A leucine on one of the target's helices sits at the heart of this site, ringed by phenylalanines from the antibody, with acidic residues and lysines lying farther out. The target is an archaeal protein containing a PINc nucleotide-binding domain, and the binder is an antibody Fv. Every structure and binding effect described here is a computational prediction, not a measurement.

The target: MDIVVDANILFSALIKDDHIRGLLLFIKHKIYVPEFILDEINKYKEEIIKRGNISEEEFKEVFNEILENSKINIVPKEDFESYIGKAREISPDLKDIHYFALALKLNCPICSDDKDFKRQDKVKILKTSEVDIY

The starting Fv: VH: QVQLQHSGGGLEQPGGSLRISCAASGFDFSIYRFSWVRQAPGKGLQWVSTISNVLGTEHYADSVRGRFTVSRDTSKNMVYLQMNSLRVEDTALYYCVKQKNFRDFWGQGTLVTVSS VL: DIQMTQSPATLSVSPGETVTLSCRASQSVDYSWAWYRHKAGQAPMILVSGFPFFPSGAPARFSGSGYGTEFTLTITSLQSEDFAVYYCLQYKNSPRTFGQGTKVEVK

Structure prediction before any mutation:
């Protein structure tokens, strides 16, 4: 099963949450994230560094290690752009439209522990605790 | 050392057709995007086409749309560019590019010459 | 299509110098840009992107900066292999487009 993960899942892995890192590294299915996730990671870089108690160089090393050793695929906007309009109609928060557009394109769930994602019924939302049962 | 092997280049007349290909080595072919990038003599780089790892979504530069078709065969680890209705301006060195998460791997290119 | 315009067209410099190359897009590409080095007889190599936490194996002397319509490549302490042609690329919108190139040559 293909799955889209939200930014907070990747944030948790970056602040050394071993449970989330294990999930990203050992899940058998492909993980997709919209390229927009990079804007979010960059926007919150200083907070991630502080909460993870890591240096900027360590942040870069951990991020690249996660991308190279996991099944995460960063998807350029051009590959799901035609779904942005639909995603804008259903996404509870405008900052999340890229995640919904990619999930609509792939016809797959979004993994998120943010309850706001469930404030719609067009895309299935799975908590991190639920992903392992698929 | 060599991860991308080009084949199929050569000489063709305007209006003709040619298929160029790129053999990719790798364990999970489906996680990569593949692009064709060309360089005409004395000119800069031009992105030509991409086949995405997201359901094989195809992208084309306007100058080749409707004439060129990108495709792949994951069972053979091959990427193809079918070039129809060739024009003199399609003369170029064509590179195959394997991409994941801003990691690029470029082939050495194959020359396509279109002349009367 | 988004037009990418590079400046200067040609730059004559000595080894060890620091140079800055510029690229302007006809409309905003946000952070969706990259710089490539193309040495004669070799395939192009990606150097930097708008998301600078992606080291691609390029030497540390290459750095990129910018957002929106203007962005730059800075090369500190030029090495012999850096005398080449440099291209900017946008991937915000399809089709992806390169700039016309900047040639960096030895003075």
């Amino acid at each position: 099963m293909d799955i889209v993960v939200d930014a907070n899942i990747l944030f948790s892995a970056l602040i050394k949450d071993d449970h989330i890192r294990g999930l990203l590294l050992f899940i058998k299915h492909k993980i997709y994230v919209p390229e927009f996730i990079l804007d979010e990671i960059n926007k919150y870089k200083e907070e991630i560094i502080k909460r993870g108690n890591i240096s900027e160089e360590e942040f870069k090393e951990v991020f690249n290690e996660i991308l190279e050793n996991s099944k995460i695929n960063i998807v350029p906007k051009e590959d799901f752009e035609s779904y942005i309009g639909k995603a804008r109609e259903i996404s509870p928060d405008l900052k999340d439209i890229h995640y919904f557009a990619l999930a609509l394109k792939l016809n797959c769930p979004i993994c998120s522990d943010d309850k706001d994602f469930k404030r719609q019924d067009k895309v299935k939302i799975l908590k991190t605790s639920e992903v392992d049962i698929y | 050392q060599v991860q991308l092997q080009h084949s199929g280049g050569g000489l063709e007349q305007p209006g003709g057709s040619l298929r160029i290909s790129c053999a990719a080595s790798g364990f999970d072919f489906s996680i990569y995007r593949f692009s064709w990038v060309r360089q005409a003599p004395g000119k800069g780089l031009q992105w030509v086409s991409t086949i995405s790892n997201v359901l094989g979504t195809e992208h084309y530069a306007d100058s080749v749309r409707g004439r060129f078709t990108v495709s792949r065969d994951t069972s053979k680890n091959m990427v193809y560019l079918q070039m129809n209705s060739l024009r003199v301006e399609d003369t170029a060195l064509y590179y195959c590019v394997k991409q994941k998460n801003f990691r690029d791997f470029w082939g050495q290119g194959t020359l396509v010459t279109v002349s009367s | 299509d988004i037009q990418m315009t590079q400046s200067p067209a040609t730059l004559s410099v000595s080894p060890g110098e620091t140079v800055t190359l510029s690229c302007r897009a006809s409309q905003s590409v946000d952070y969706s840009w990259a710089w490539y080095r193309h040495k004669a007889g070799q395939a192009p190599m990606i150097l930097v992107s708008g998301f600078p936490f992606f080291p691609s194996g390029a030497p540390a002397r290459f750095s990129g900066s910018g957002y929106g319509t203007e962005f730059t490549l800075t090369i500190t302490s030029l090495q012999s292999e850096d005398f080449a042609v440099y291209y900017c690329l946008q991937y915000k919108n399809s089709p992806r487009t390169f700039g016309q190139g900047t040639k960096v040559e030895v003075k």

Binder residues carry H: or L: for the heavy or light chain, and target residues have no prefix, so the central leucine is simply L38. Numbering runs sequentially along each chain. The starting Fv is our first lead, and each mutant is built on the current lead and compared with it.

Put simply, H:R33I/H:R103K is predicted to make the binder stick less tightly. In CDR-H1, H:R33 lies against P76 and forms salt bridges with E78 and D79, whereas isoleucine keeps only the P76 contact. In CDR-H3, lysine still touches E68 but loses the arginine's salt bridge there and its hydrogen bond to N64. A greasy side chain may sit badly beside E78 and D79, though either swap could be responsible.

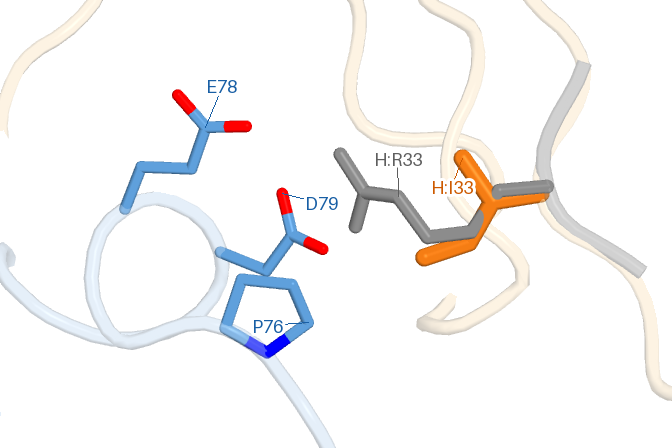
H:R33I beside P76, E78 and D79, with the old side chain gray, the new one orange and target residues blue. Dashes in these pictures mark polar contacts in a single prediction; the text goes by what most predictions agree on, which may be fewer bonds.

The L:S32E/L:Y91L mutant probably binds far less strongly, going by the prediction. Both original residues meet E35, the CDR-L1 serine through a hydrogen bond and the CDR-L3 tyrosine by lying against it. The mutant cannot be placed reliably, so its contacts are unknown, but a glutamate facing E35 would plausibly be repelled.

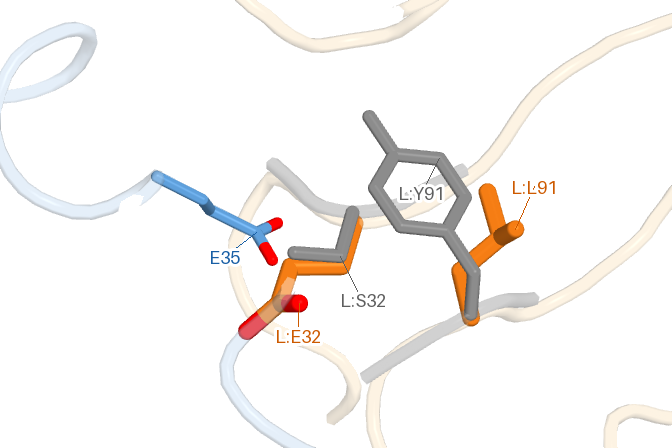
L:S32E/L:Y91L near E35, with the mutant laid onto the earlier design's pose.

With L:S32D/L:F53Y, predicted affinity is again far lower than the current lead's. L:F53, in CDR-L2, normally nestles among L38, I41, N42, F59, K60 and F63, but here too the model finds no trustworthy arrangement. The common thread is an acid replacing the serine beside E35, which makes charge repulsion my first suspect.

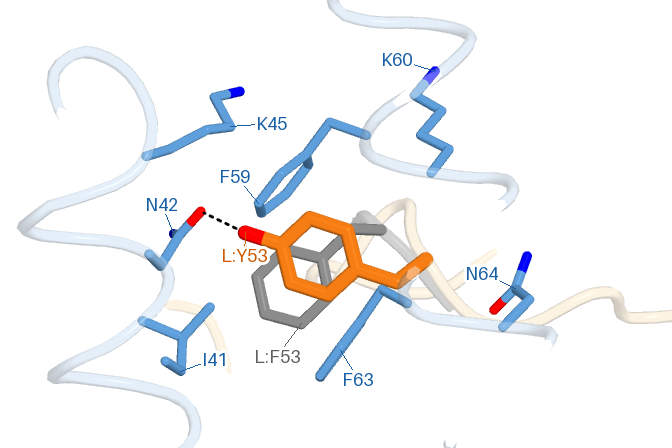
L:F53Y amid I41, N42, K45, F59, K60, F63 and N64.

What L:S32Y/L:P52D does to predicted binding is improve it. Where serine hydrogen-bonded to E35, tyrosine lies across E35 and D39 and hydrogen-bonds to D39. An uncharged ring with a hydroxyl donor seems well suited to this acidic patch. In CDR-L2, the proline had no lasting contact, while aspartate forms a salt bridge with K45, albeit close to the like charge of E56. Elsewhere, H:N101 reaches L67, L:F51 reaches N42, and L:S94 hydrogen-bonds to E78. Both swaps go forward in the new lead.

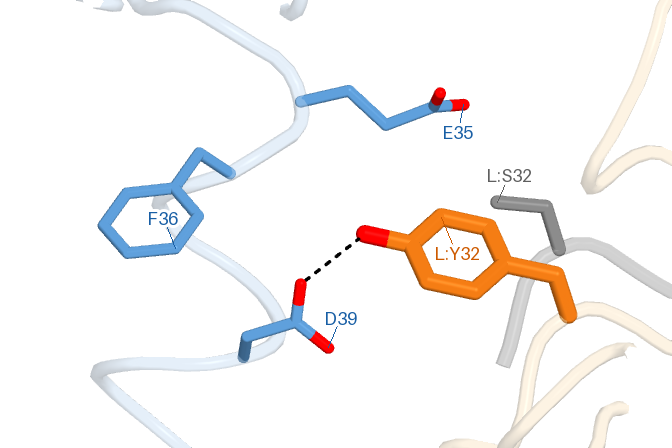
L:S32Y beside E35, F36 and D39.

H:K100F/L:F53S makes the binder stick far less tightly in the model. The CDR-H3 phenylalanine leans on K71, giving up the lysine's hydrogen bond to the I72 backbone. Serine at L:53 only skims the rim of the hydrophobic patch that the ring covered, losing L38, I41 and F63, and neighbouring contacts with D39 and N42 slip too. Uncovering that patch is the likelier cost, although the swaps are not separated.

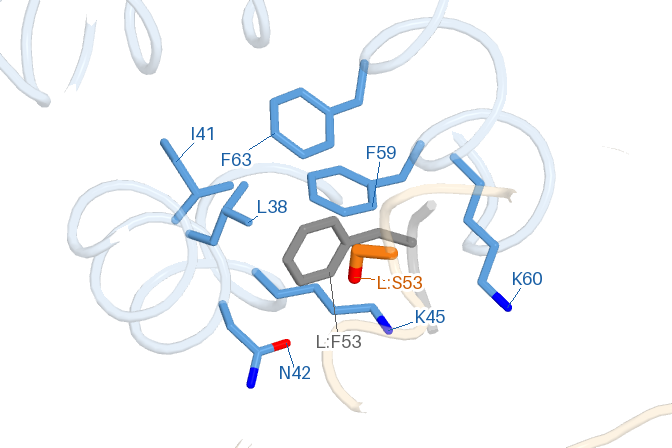
L:F53S among L38, I41, N42, K45, F59, K60 and F63.

The H:I31F/H:L55E mutant is expected to bind about as strongly as the current lead. In CDR-H1, a backbone hydrogen bond to N73 gives way to a ring resting against K30 and K71. In CDR-H2, leucine's contact with K105 goes, and glutamate finds no stable partner despite that nearby positive charge. H:K100 also loses its bond to I72, suggesting that this bond is dispensable. Neither swap is kept.

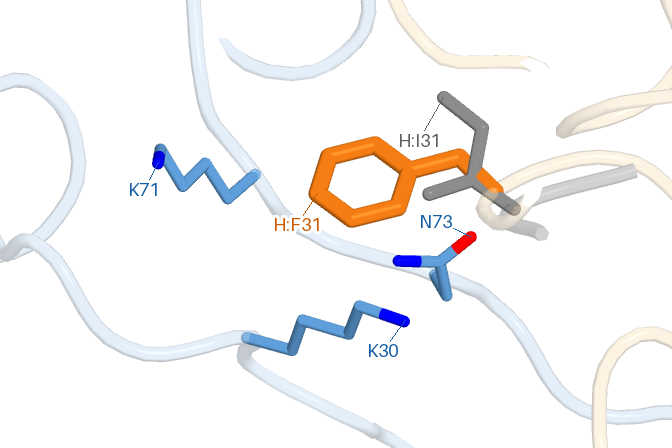
H:I31F near K30, K71 and N73.

Seemingly, H:T57D/L:D52S leaves predicted affinity the same. In CDR-H2, aspartate turns threonine's hydrogen bond to K105 into a salt bridge, but brings its charge close to D79. Serine at L:52 gives up both the K45 salt bridge and the awkward proximity to E56. Attraction and repulsion may roughly cancel at each spot, which hints that L:Y32 supplied more of the earlier gain.

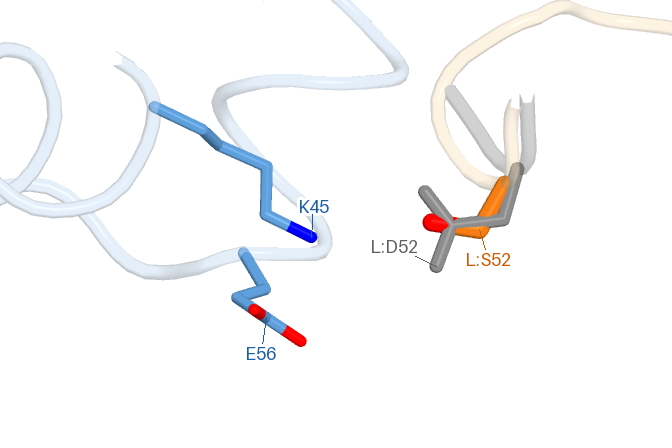
L:D52S near K45 and E56.

The modelled effect of H:R33I/L:Y31P is to reduce binding. Isoleucine again forfeits the salt bridges to E78 and D79, and now scarcely reaches P76. Proline in CDR-L1 only brushes the target, much as the tyrosine did, though it could constrain the loop. CDR-H2 contacts with K105 also fall away. H:R33I has now appeared in two setbacks, but never alone.

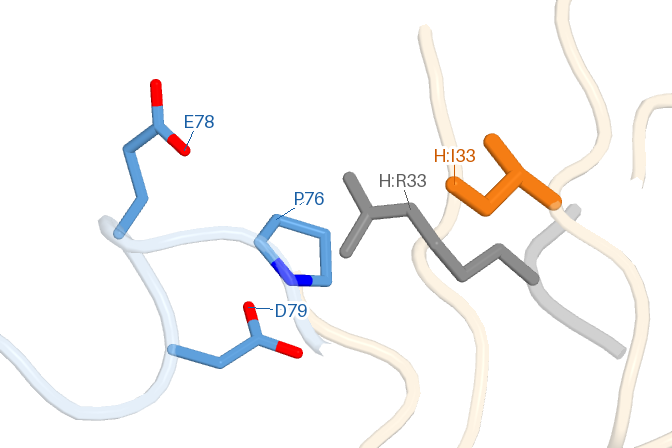
H:R33I beside P76, E78 and D79.

In short, H:L55S/L:Y31R should stick just as before, according to the model. Serine retains only a glancing contact with K105, while arginine settles against N42, which the tyrosine merely grazed. Both positions look peripheral and fairly forgiving.

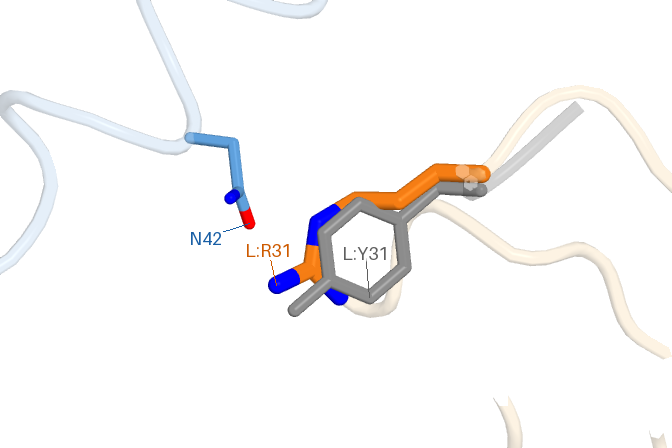
L:Y31R beside N42.

H:T57I/L:Y31L is also predicted to bind about as strongly as the current lead. Isoleucine replaces the hydrogen bond to K105 with a nonpolar contact, as lysine's long aliphatic stem allows, and H:V54 loses touch with that lysine. Leucine at L:31 rests against N42, as arginine did, again with no net benefit.

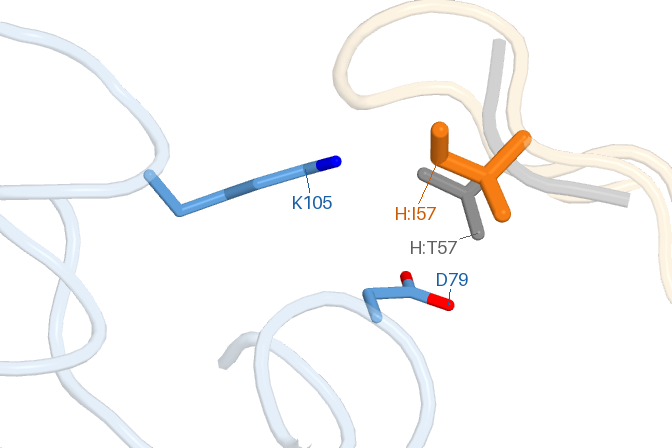
H:T57I near D79 and K105.

For H:F102Y/L:F53Y, computed affinity appears unchanged. The CDR-H3 ring stays against E35, L38 and I74 and adds a hydrogen bond to E35. The CDR-L2 ring keeps its hydrophobic neighbours, reaches K45 and hydrogen-bonds to the L38 backbone. The new bonds may only repay the cost of taking hydroxyls out of water. Since tyrosine can be accommodated at L:53, the earlier collapse of L:S32D/L:F53Y points more firmly to the aspartate.

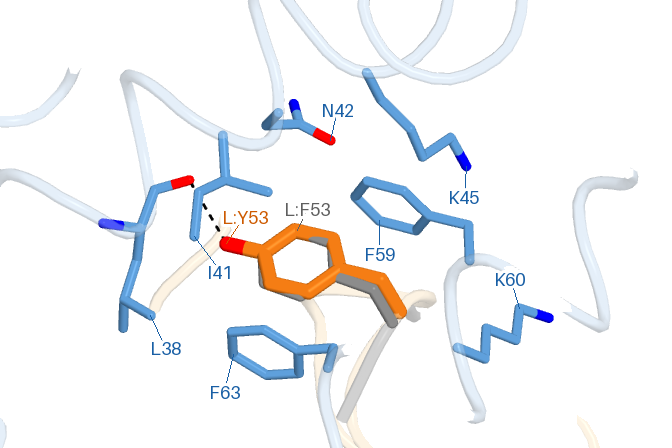
L:F53Y among L38, I41, N42, K45, F59, K60 and F63.

What H:S30N/L:R96F does to predicted binding is reduce it sharply. Asparagine in CDR-H1 loses the serine's hydrogen bond to K30. In CDR-L3, arginine was only grazing P76 in the current lead, and phenylalanine only grazes E78. H:R33 also loses its salt bridge to D79, and H:V54 and H:T57 leave K105. The direct changes hardly explain so large a drop, so a wider shift of the heavy chain may be involved, as may the loss of positive charge near E78.

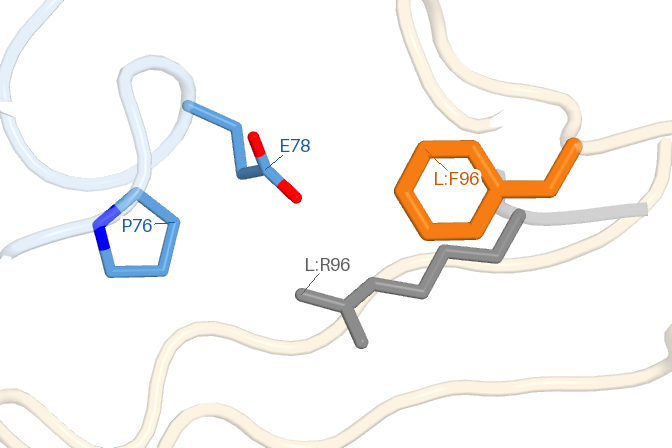
L:R96F near P76 and E78.

Put simply, H:I31D/L:P55L is predicted to make the binder stick more tightly. Aspartate trades the backbone hydrogen bond to N73 for a salt bridge with K30. In CDR-L2, proline only lay against N64, whereas leucine reaches K60 as well and makes a backbone hydrogen bond to N64, as L:F53 now does too. Replacing proline frees a backbone amide and may let the loop settle against the helix. H:F102 loses L38, and H:K100 loses I72. The swaps share the credit, and both enter the new lead.

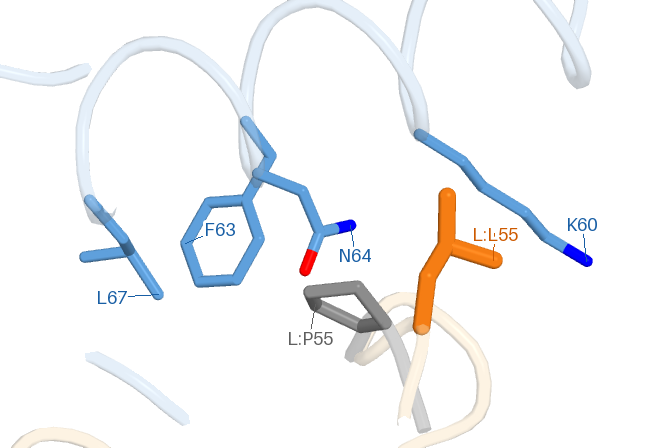
L:P55L beside K60, F63, N64 and L67.

The L:F51Y/L:Y91T mutant probably binds as strongly as this lead, by the model's reckoning. Tyrosine in CDR-L2 keeps L38, D39 and N42 and adds a hydrogen bond to D39. The smaller threonine all but lets go of E35, and L:Y32 no longer lies against D39. Gains and losses around the acidic patch may balance.

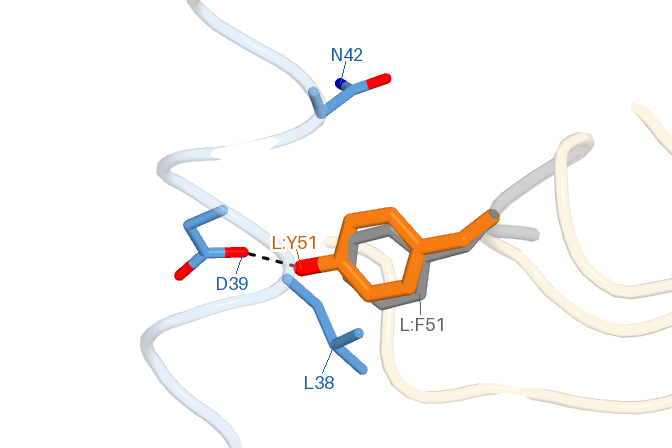
L:F51Y against L38, D39 and N42.

Seemingly, predicted affinity is the same with H:D31E/L:F54L. The longer glutamate misses the K30 salt bridge and just brushes N73, so that bridge does not look essential. Leucine in CDR-L2 holds L38 and F63 but falls short of L67 and I74. Meanwhile H:F102 gains contact with E35, L38 and I74, perhaps compensating for the lost ring.

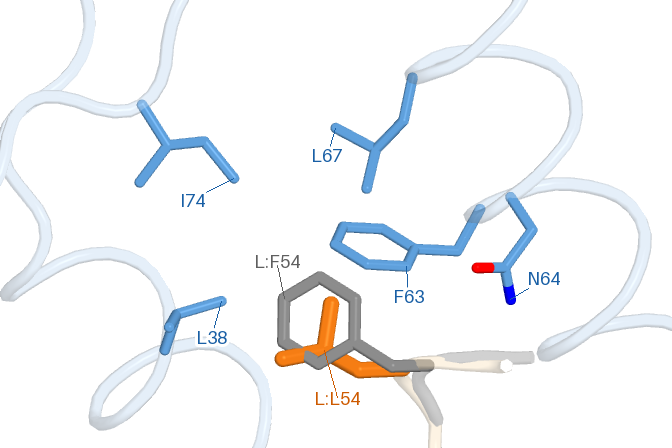
L:F54L among L38, F63, N64, L67 and I74.

H:V54I/H:R103E does essentially nothing to modelled binding. The larger isoleucine in CDR-H2 keeps V75, K105 and L106 and adds the target's Y32 and D79. Glutamate loses the arginine's hydrogen bond to N64 and makes no persistent contact. Either the effects offset each other, or neither matters much.

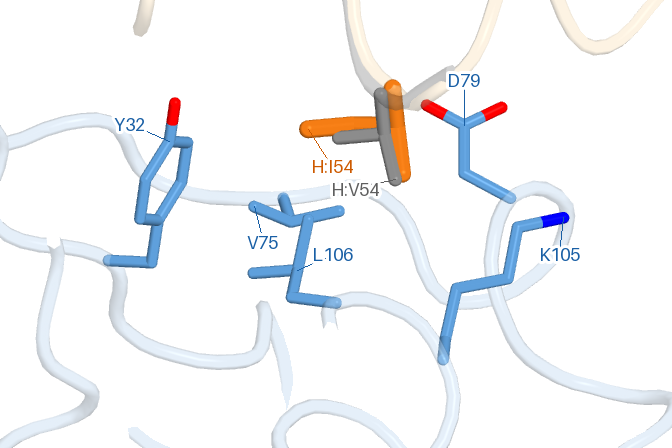
H:V54I against the target's Y32, V75, D79, K105 and L106.

H:R33S/L:L55V, put simply, is expected to stick just as before. Valine loses K60 but keeps the contact and backbone hydrogen bond with N64. Serine gives up P76 and the salt bridges to E78 and D79, while H:V54 and H:F102 pick up contacts. Losing those bridges therefore cannot be the whole story of the H:R33I mutants. A small polar residue may be acceptable where isoleucine is not, or the accompanying swaps and different lead may explain the contrast.

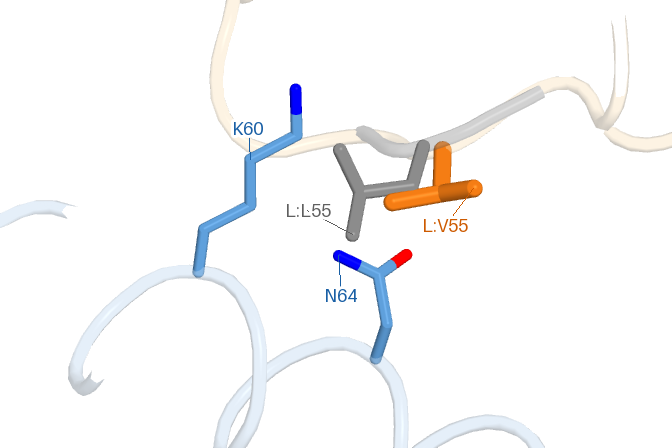
L:L55V beside K60 and N64.

The best design overall carries H:I31D/L:S32Y/L:P52D/L:P55L. It is predicted to bind far better than the starting Fv, and its interface is modelled with confidence.

Its sequence: VH: QVQLQHSGGGLEQPGGSLRISCAASGFDFSDYRFSWVRQAPGKGLQWVSTISNVLGTEHYADSVRGRFTVSRDTSKNMVYLQMNSLRVEDTALYYCVKQKNFRDFWGQGTLVTVSS VL: DIQMTQSPATLSVSPGETVTLSCRASQSVDYYWAWYRHKAGQAPMILVSGFDFFLSGAPARFSGSGYGTEFTLTITSLQSEDFAVYYCLQYKNSPRTFGQGTKVEVK

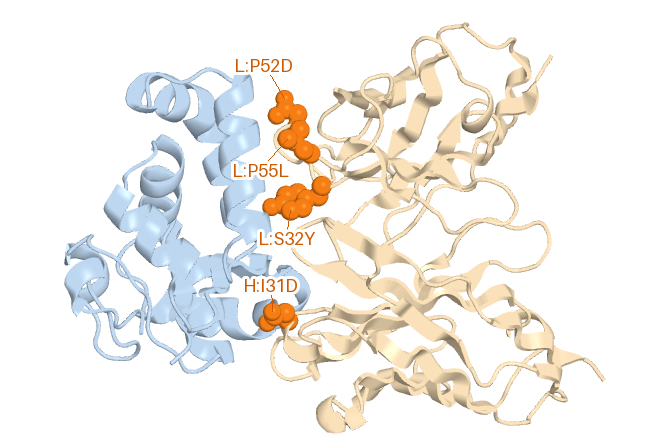
The whole final complex, with the target pale blue, the binder pale orange and side chains that differ from the start as orange spheres.

For this target, the predictions favor covering the hydrophobic surface around L38, I41, F59, F63, L67 and I74 with CDR-L2. That means phenylalanine or tyrosine at L:51 and L:53, and phenylalanine or leucine at L:54, with H:N101 holding the backbone of I72 and I74 alongside. Facing E35 and D39, they favor tyrosine at L:32. At L:55 they favor leucine or valine, whose backbone can bond to N64. On the other flank, valine or isoleucine at H:54 suits V75 and L106. Aspartates at H:31 and L:52 complement K30 and K45, though both appear replaceable, and L:31, H:55 and H:57 accept varied side chains.

The predictions argue against an acid at L:32, a small polar residue at L:53 and isoleucine at H:33, and for leaving H:S30 and L:R96 in place. Since every swap came with a partner, these preferences remain inferences.